# Nanobody substitutions against a DUF1963 protein

The nanobody covered a loop-rich surface of a DUF1963 domain-containing protein from Actinomycetes, taking in acidic side chains, a hydrophobic patch and the end of the target chain. All structures and binding outcomes here were predicted by computation, not measured.

Target: MSEDGLEVEWTPPSEYRIEIGTEPLDRPARNSVGGWPYFDDGQEWPRCFCGERMALFFQLDLPEDIEFFGGEHLSVFHCAHHNEASDPVTADGRLVPRFWEAPQPPFPGSFWRVLLQRDPGIPEAEPEPAVRALPLTLRPAKDTYFKVGGTASWVQYPEYYRCACGAELAFVCQVPENWAFGVSPGAPVQPYSIRDDAYLLFLGNEVYLLACPQRCDPAAVFPVNQN

Starting nanobody: EVQLVESGGGVVQPGGSLRLSCAASGFTVRNHKMYWYRQAAGIERELIAAIFRLGMLIYVDSVKGRFTISRDNSENTMYLQMNSLRAEDTGLYYCATNLTFESGIKKQYWGQGTLVTVSS

The predicted pose of the binder on its target:
């Protein structure tokens, strides 16, 4: 920021730590672990190829100052039963068109839907039944791993992918490895879990949600996994 | 060159034990997540156990309490100790890993598999 009357416009990278509260939600919130998902008109609760509804792990409104995606609503769904990591299918670094529509190779052990929606207005009447609904807050931060915005904190070498449209995917959100999402009593146990009372997202890998900056489709968000 | 070589398969009676080995070369098992999969006849490969970089262990429910995954960093080898074996454990067992290279390329590697037969 200039102090001398010159209009020098630069902004620091916007990065926000995700913090999960401890008091269960009893009503819809736009920023939540679990809870009542918000959908744009025409968007249905995602289903796995196995027929089960995918579990809502978390959702949030991206702060307006996040590059490319500010103001959009992020929601992360993953089949609780088919909870393996996902691997990209690419041709020369370019993701195949509509990669979110089919189970990921080499095995159909993972299925997800990650949405960036422009203006979802009304929450679903019923909440996610397995993942316990908890408040989620975003706080400006640096050097954090459960976050939105900023740059990915790769645990291996950085990975780069292009959308089918040709644009390089941009970083949206990171979930740290082994983050445990508490579940309600009686929720089904995941086939690949370390605890009976929690779910792991993508088999507990470090997850990097990358999205097309051209916003080709609300579902054009790829969950890169490392560990 | 990255390679994974499984060994230790064989024929065993129900209730018996086997220890499988996955010898790795071209990367260090200590620094990477590693997987055991199995494939029974006519069925797609099934993830059964994983060991992660920091030592977290994951098992499919059908093998919890019976199988133990481990690694020996000095031998650059991953193991699967299989106890209380059942007929439904019969299949071809594979180890696998995913590596990301400095170029940004990610590649999956598999061994050739080792056969486990549980029969009376």
């Amino acid at each position: 920021m200039s102090e001398d009357g010159l209009e020098v416009e630069w902004t620091p990278p916007s990065e926000y730590r995700i913090e999960i509260g401890t008091e269960p939600l009893d009503r819809p919130a736009r920023n939540s672990v679990g809870g009542w998902p918000y959908f744009d008109d025409g968007q249905e609760w995602p289903r796995c190829f196995c027929g089960e509804r995918m579990a809502l792990f978390f959702q949030l409104d991206l702060p307006e100052d996040i590059e490319f995606f500010g103001g959009e609503h992020l929601s992360v769904f993953h089949c609780a039963h088919h909870n393996e990591a996902s691997d990209p299918v690419t041709a020369d670094g370019r993701l195949v068109p509509r990669f979110w529509e089919a189970p990921q190779p080499p095995f159909p052990g993972s299925f997800w839907r990650v949405l960036l929606q422009r203006d979802p207005g009304i929450p679903e009447a019923e909440p996610e039944p397995a993942v316990r609904a908890l408040p989620l807050t975003l706080r400006p931060a640096k050097d954090t791993y459960f976050k939105v915005g900023g740059t990915a904190s790769w645990v291996q070498y950085p990975e780069y992918y292009r959308c089918a449209c040709g644009a390089e995917l941009a970083f949206v959100c990171q979930v740290p490895e082994n983050w445990a999402f508490g579940v309600s009593p009686g929720a089904p146990v995941q086939p690949y879990s370390i605890r009976d009372d929690a779910y792991l997202l993508f088999l507990g890998n470090e997850v990097y949600l990358l999205a097309c900056p051209q916003r080709c489709d609300p579902a054009a968000v790829f969950p890169v996994n490392q560990n | 060159e990255v390679q994974l070589v499984e060994s230790g398969g064989g024929v065993v009676q129900p209730g018996g034990s086997l220890r499988l080995s996955c010898a790795a070369s071209g990367f260090t098992v200590r620094n990477h997540k590693m997987y055991w999969y199995r494939q029974a006849a006519g069925i797609e490969r099934e993830l059964i156990a994983a060991i992660f970089r920091l030592g977290m262990l994951i098992y499919v429910d059908s093998v919890k309490g019976r199988f133990t995954i481990s690694r020996d960093n000095s031998e650059n080898t991953m193991y699967l100790q299989m106890n209380s074996l059942r007929a439904e454990d019969t299949g071809l067992y594979y180890c696998a890993t995913n590596l990301t290279f400095e170029s940004g390329i990610k590649k999956q590697y598999w061994g050739q598999g080792t056969l486990v037969t549980v029969s009376s």

Numbering is sequential along each chain. Every substitution was in the binder, and each mutant was compared with the incumbent, the best design so far.

## Mutant 1: L57T, T100W, E102R

Incorporating L57T, T100W and E102R boosted predicted affinity, and all three were carried forward. In CDR3, Trp100 hydrogen-bonded to target Glu159, as threonine had, while its larger ring also reached Gln226 and Asn227. Binder position 102 stayed against target Tyr157, and position 57 remained peripheral. Broader packing may have helped, but no substitution was isolated.

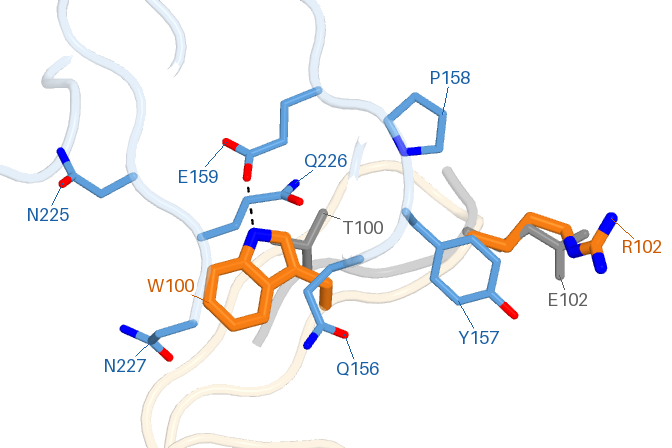
T100W and E102R (old side chains gray, new orange) beside target Tyr157, Glu159 and Gln226 (blue). These views use one predicted model apiece and draw its polar contacts as dashes; the description keeps to bonds found in a majority of the models.

## Mutant 2: K33R, F101S

For K33R with F101S, the predicted binding verdict was strongly unfavorable, and the incumbent stood. Binder Lys33 had hydrogen-bonded to target Asn205 and the Leu203 backbone, whereas Phe101 only grazed target Tyr157. The mutant could not be placed reliably, leaving the cause unresolved.

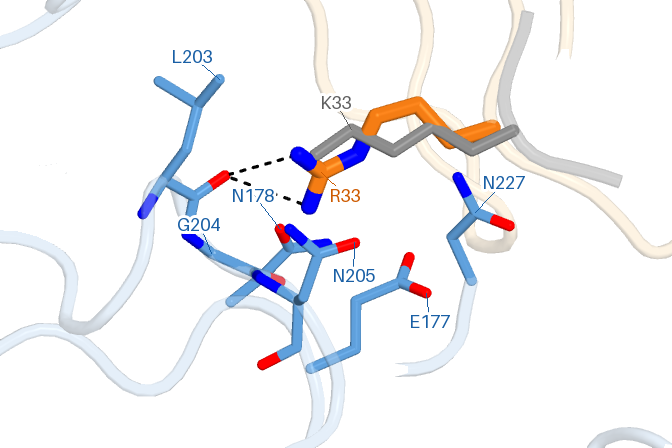
K33R near target Glu177, Leu203 and Asn205.

## Mutant 3: F52W, R53K

The F52W and R53K changes badly hurt modelled binding and were dropped. In CDR2, Phe52 had rested against target Glu177, Asn178 and Gly204, while Arg53 formed a salt bridge with Glu177. No dependable complex emerged, so crowding by tryptophan or poorer pairing by lysine remained conjecture.

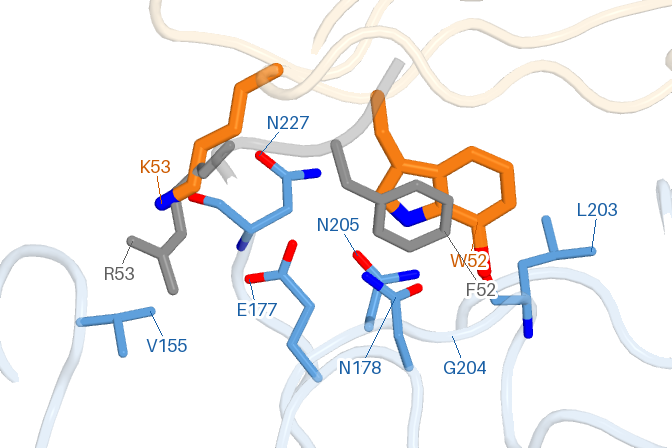
F52W and R53K near target Glu177, Asn178 and Gly204.

## Mutant 4: V29I, M56D

When V29I and M56D were applied, predicted binding went up, giving a new incumbent. Binder Met56 had leaned on target Asn178 and Ile194. The shorter aspartate gave up Ile194 but hydrogen-bonded to Asn178, plausibly a better polar match. Position 29 made no lasting target contact with either residue, though an indirect contribution was possible.

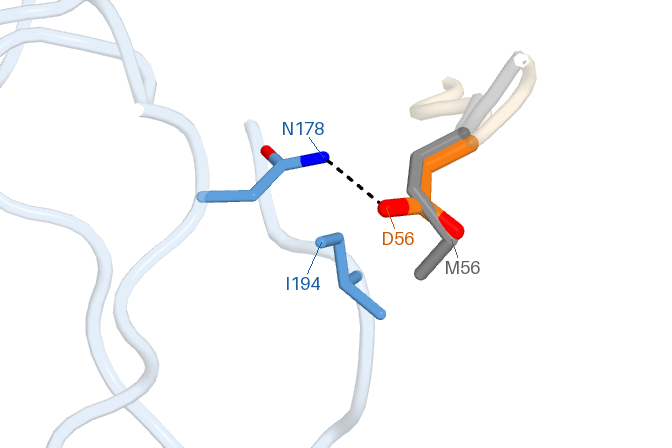
M56D beside target Asn178 and Ile194.

## Mutant 5: K33M, W100V, R102K

Modelled here were K33M, W100V and R102K, which appeared to impair binding and were not kept. Methionine, lacking lysine's amino group, lost the hydrogen bonds to target Leu203 and Asn205. Binder Val100 no longer reached target Asn227, and Lys102 touched target Tyr157 without the hydrogen bond arginine made in the incumbent. Any of these losses could have mattered.

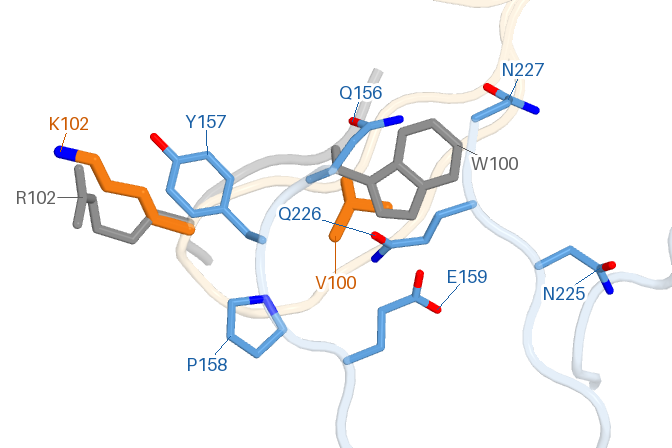
W100V and R102K near target Tyr157, Glu159 and Asn227.

## Mutant 6: F52S, R102M

Incorporating F52S and R102M sharply reduced computed affinity, so the incumbent remained. The mutant's placement was uncertain. Serine probably could not fill phenylalanine's space beside target Asn178 and Gly204, and methionine lacked the donor group arginine had offered target Tyr157.

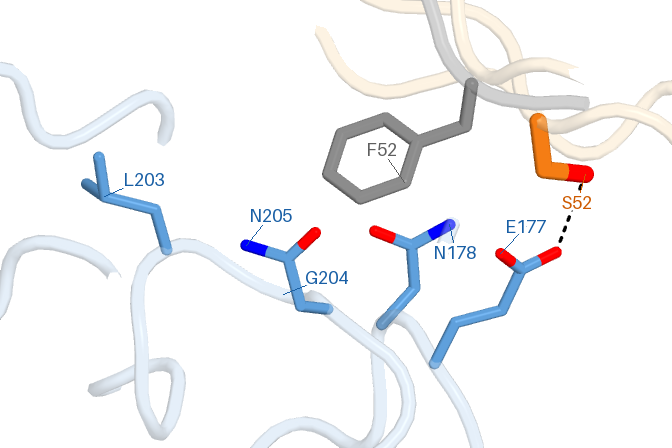
F52S near target Glu177, Asn178 and Gly204.

## Mutant 7: Y35P, F52W

Looking at Y35P with F52W, the modelled verdict was heavily unfavorable, and both were discarded. No trustworthy complex resulted. Proline removed the tyrosine that had hydrogen-bonded to target Asn227 and may have distorted the binder's backbone. F52W had now featured in two large losses, though never alone.

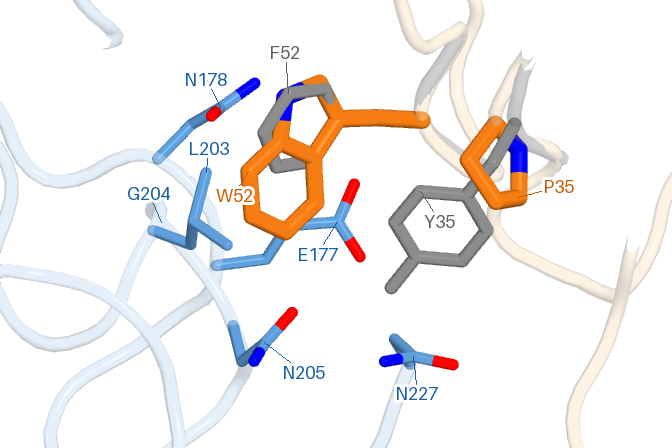
F52W and Y35P, laid onto the incumbent's pose, near target Asn178, Gly204 and Asn227.

## Mutant 8: K33S, W100Y

The K33S and W100Y changes severely hurt predicted binding and were set aside. Serine was probably too short for lysine's bonds to target Leu203 and Asn205, and tyrosine may have fitted differently from tryptophan near target Glu159. Without a settled pose, neither idea could be checked.

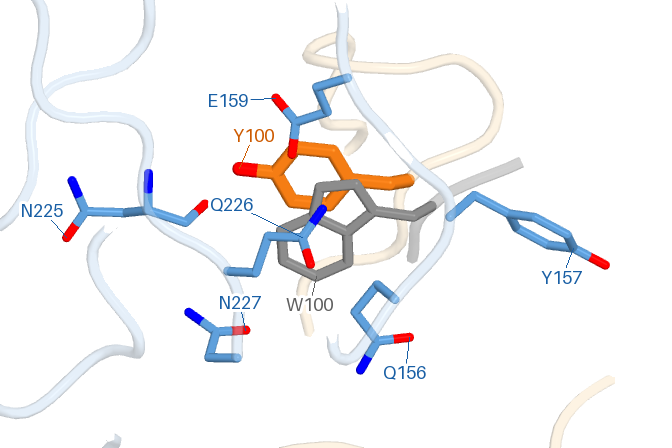
W100Y, laid onto the incumbent's pose, near target Gln156, Glu159 and Gln226.

## Mutant 9: I29F, W100T, R102K

With I29F, W100T and R102K applied, computed binding went down, and the incumbent held. Binder Thr100 kept a hydrogen bond to target Glu159 but fell short of Gln226 and Asn227. Lysine at 102 again lacked the bond to target Tyr157, while binder Phe29 made no consistent contact. A reduced CDR3 footprint was a plausible cause.

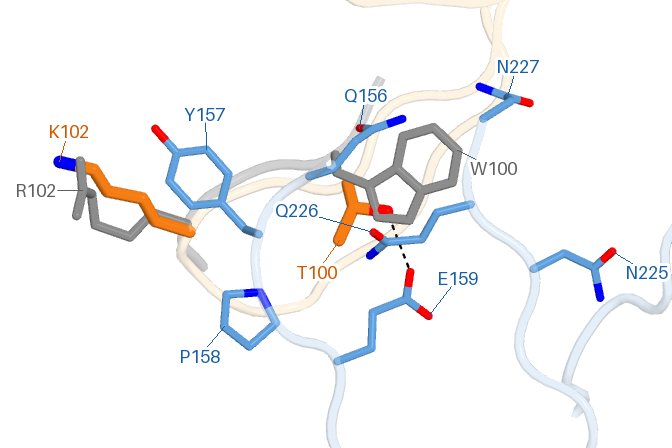
W100T and R102K near target Tyr157, Glu159 and Gln226.

## Mutant 10: H32M, D56H

This model carried H32M and D56H, which appeared to impair binding greatly and were dropped. Binder His32 had only brushed target Gln156 and Asn227, while Asp56 had hydrogen-bonded to target Asn178. A bulkier histidine might have upset that pairing, but the geometry was too uncertain to tell.

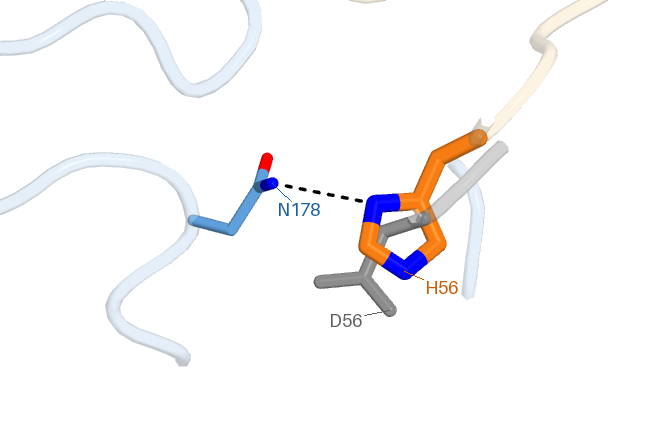
D56H beside target Asn178.

## Mutant 11: W100V, R102E

Incorporating W100V and R102E left predicted affinity about the same, so the incumbent stayed. Packing against target Gln226 and Asn227 was lost at position 100, as was the hydrogen bond from position 102 to target Tyr157. Binder Lys106 perhaps compensated, gaining a salt bridge to target Glu159 and a bond to the Asn225 backbone. Mutant 5 shared the valine and those gains yet fared worse, implicating its K33M or R102K.

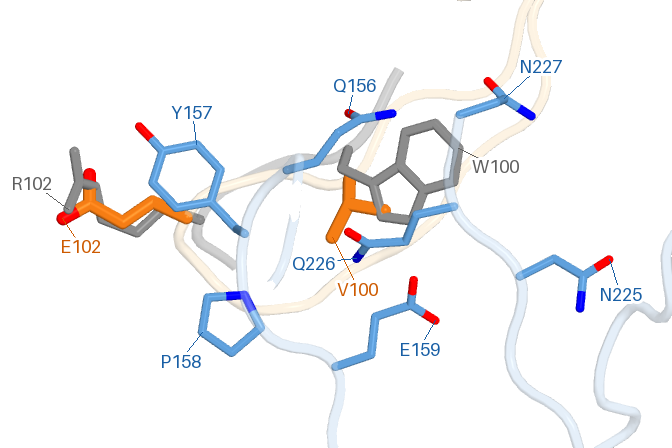
W100V and R102E near target Tyr157, Glu159 and Asn225.

## Mutant 12: I58N, K106T

For I58N with K106T, the computed binding verdict was strongly unfavorable, and neither was kept. Binder Ile58 had lain against target Ser193 and Ile194, and Lys106 had paired with target Asp87. The mutant found no convincing pose, possibly because it surrendered a hydrophobic contact and a salt bridge together.

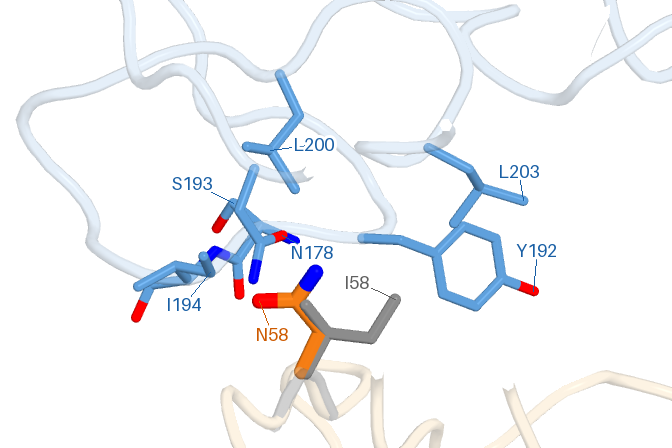
I58N, laid onto the incumbent's pose, near target Tyr192, Ile194 and Leu203.

## Mutant 13: K33R, Q108S

The K33R and Q108S changes helped predicted binding, and this mutant became the incumbent. Binder Arg33 kept lysine's bond to the target Leu203 backbone and added one to the Gly204 backbone, plus a salt bridge to Glu177. Its broad guanidinium group seemed suited to these clustered oxygens, although the Asn205 hydrogen bond went. Binder Ser108 merely skimmed target Asp87, and Asp56 lost its hold on target Asn178.

K33R had also been in mutant 2, which cast suspicion on F101S there, although the backgrounds differed.

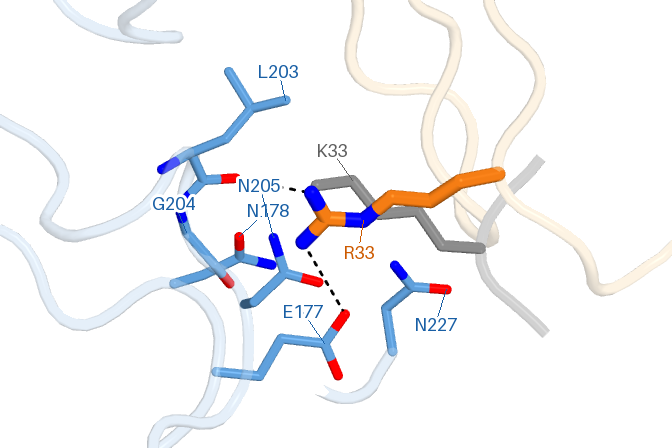
K33R near target Glu177, Leu203 and Gly204.

## Mutant 14: R53N, W100S, R102Y

When R53N, W100S and R102Y were applied, modelled binding fell steeply, and the incumbent stood. No reliable structure explained the drop. Neutral asparagine could not replace the salt bridge to target Glu177, and serine presumably gave up much of tryptophan's packing. Tyrosine also replaced the arginine bonded to target Tyr157.

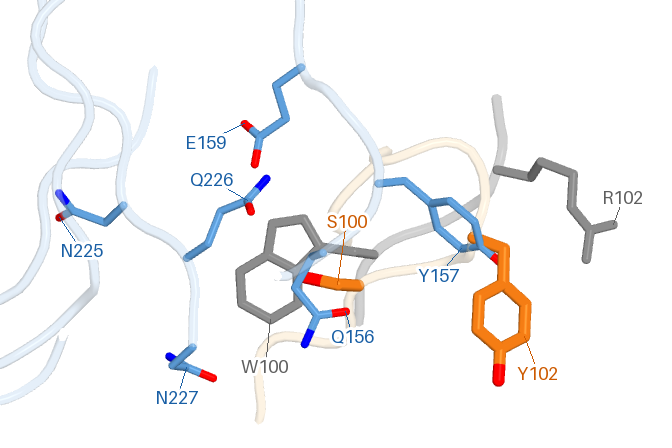
W100S and R102Y, laid onto the incumbent's pose, near target Tyr157, Glu159 and Gln226.

## Combined substitutions: V29I, K33R, M56D, L57T, T100W, E102R, Q108S

Mutant 13 was the best overall, with a confidently modelled interface and far better predicted binding than the starting nanobody.

Final nanobody: EVQLVESGGGVVQPGGSLRLSCAASGFTIRNHRMYWYRQAAGIERELIAAIFRLGDTIYVDSVKGRFTISRDNSENTMYLQMNSLRAEDTGLYYCATNLWFRSGIKKSYWGQGTLVTVSS

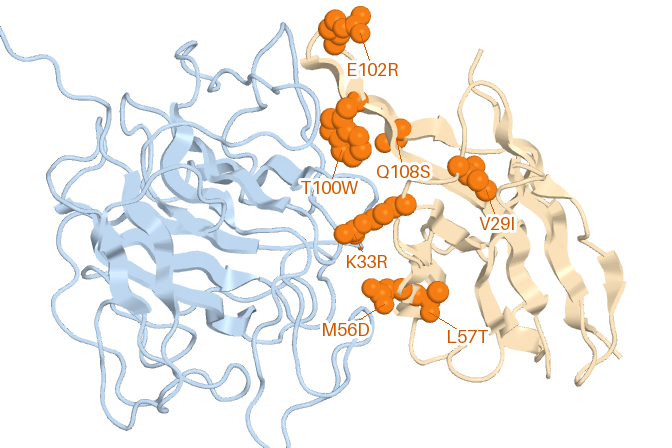
The final complex, with the target pale blue, the binder pale orange and substituted side chains as orange spheres.

The predictions favored positive binder side chains facing the target's acids: Arg33 and Arg53 at Glu177, and Lys106 at Asp87. They also favored hydrophobic cover for target Tyr192, Ile194 and Leu203, supplied by binder Phe52 and Ile58 alongside the unvaried framework residues Leu47 and Val60. In CDR3, Trp100 with Arg102 suited the surface around target Tyr157 and Glu159, although valine with glutamate did about as well.

The predictions disfavored combinations that removed the charge at binder positions 33, 53 or 106, resized Phe52, made Ile58 or Phe101 polar, or introduced Pro35, Lys102 or Met32 with His56. Each of these came with other substitutions, so individual blame remained an inference.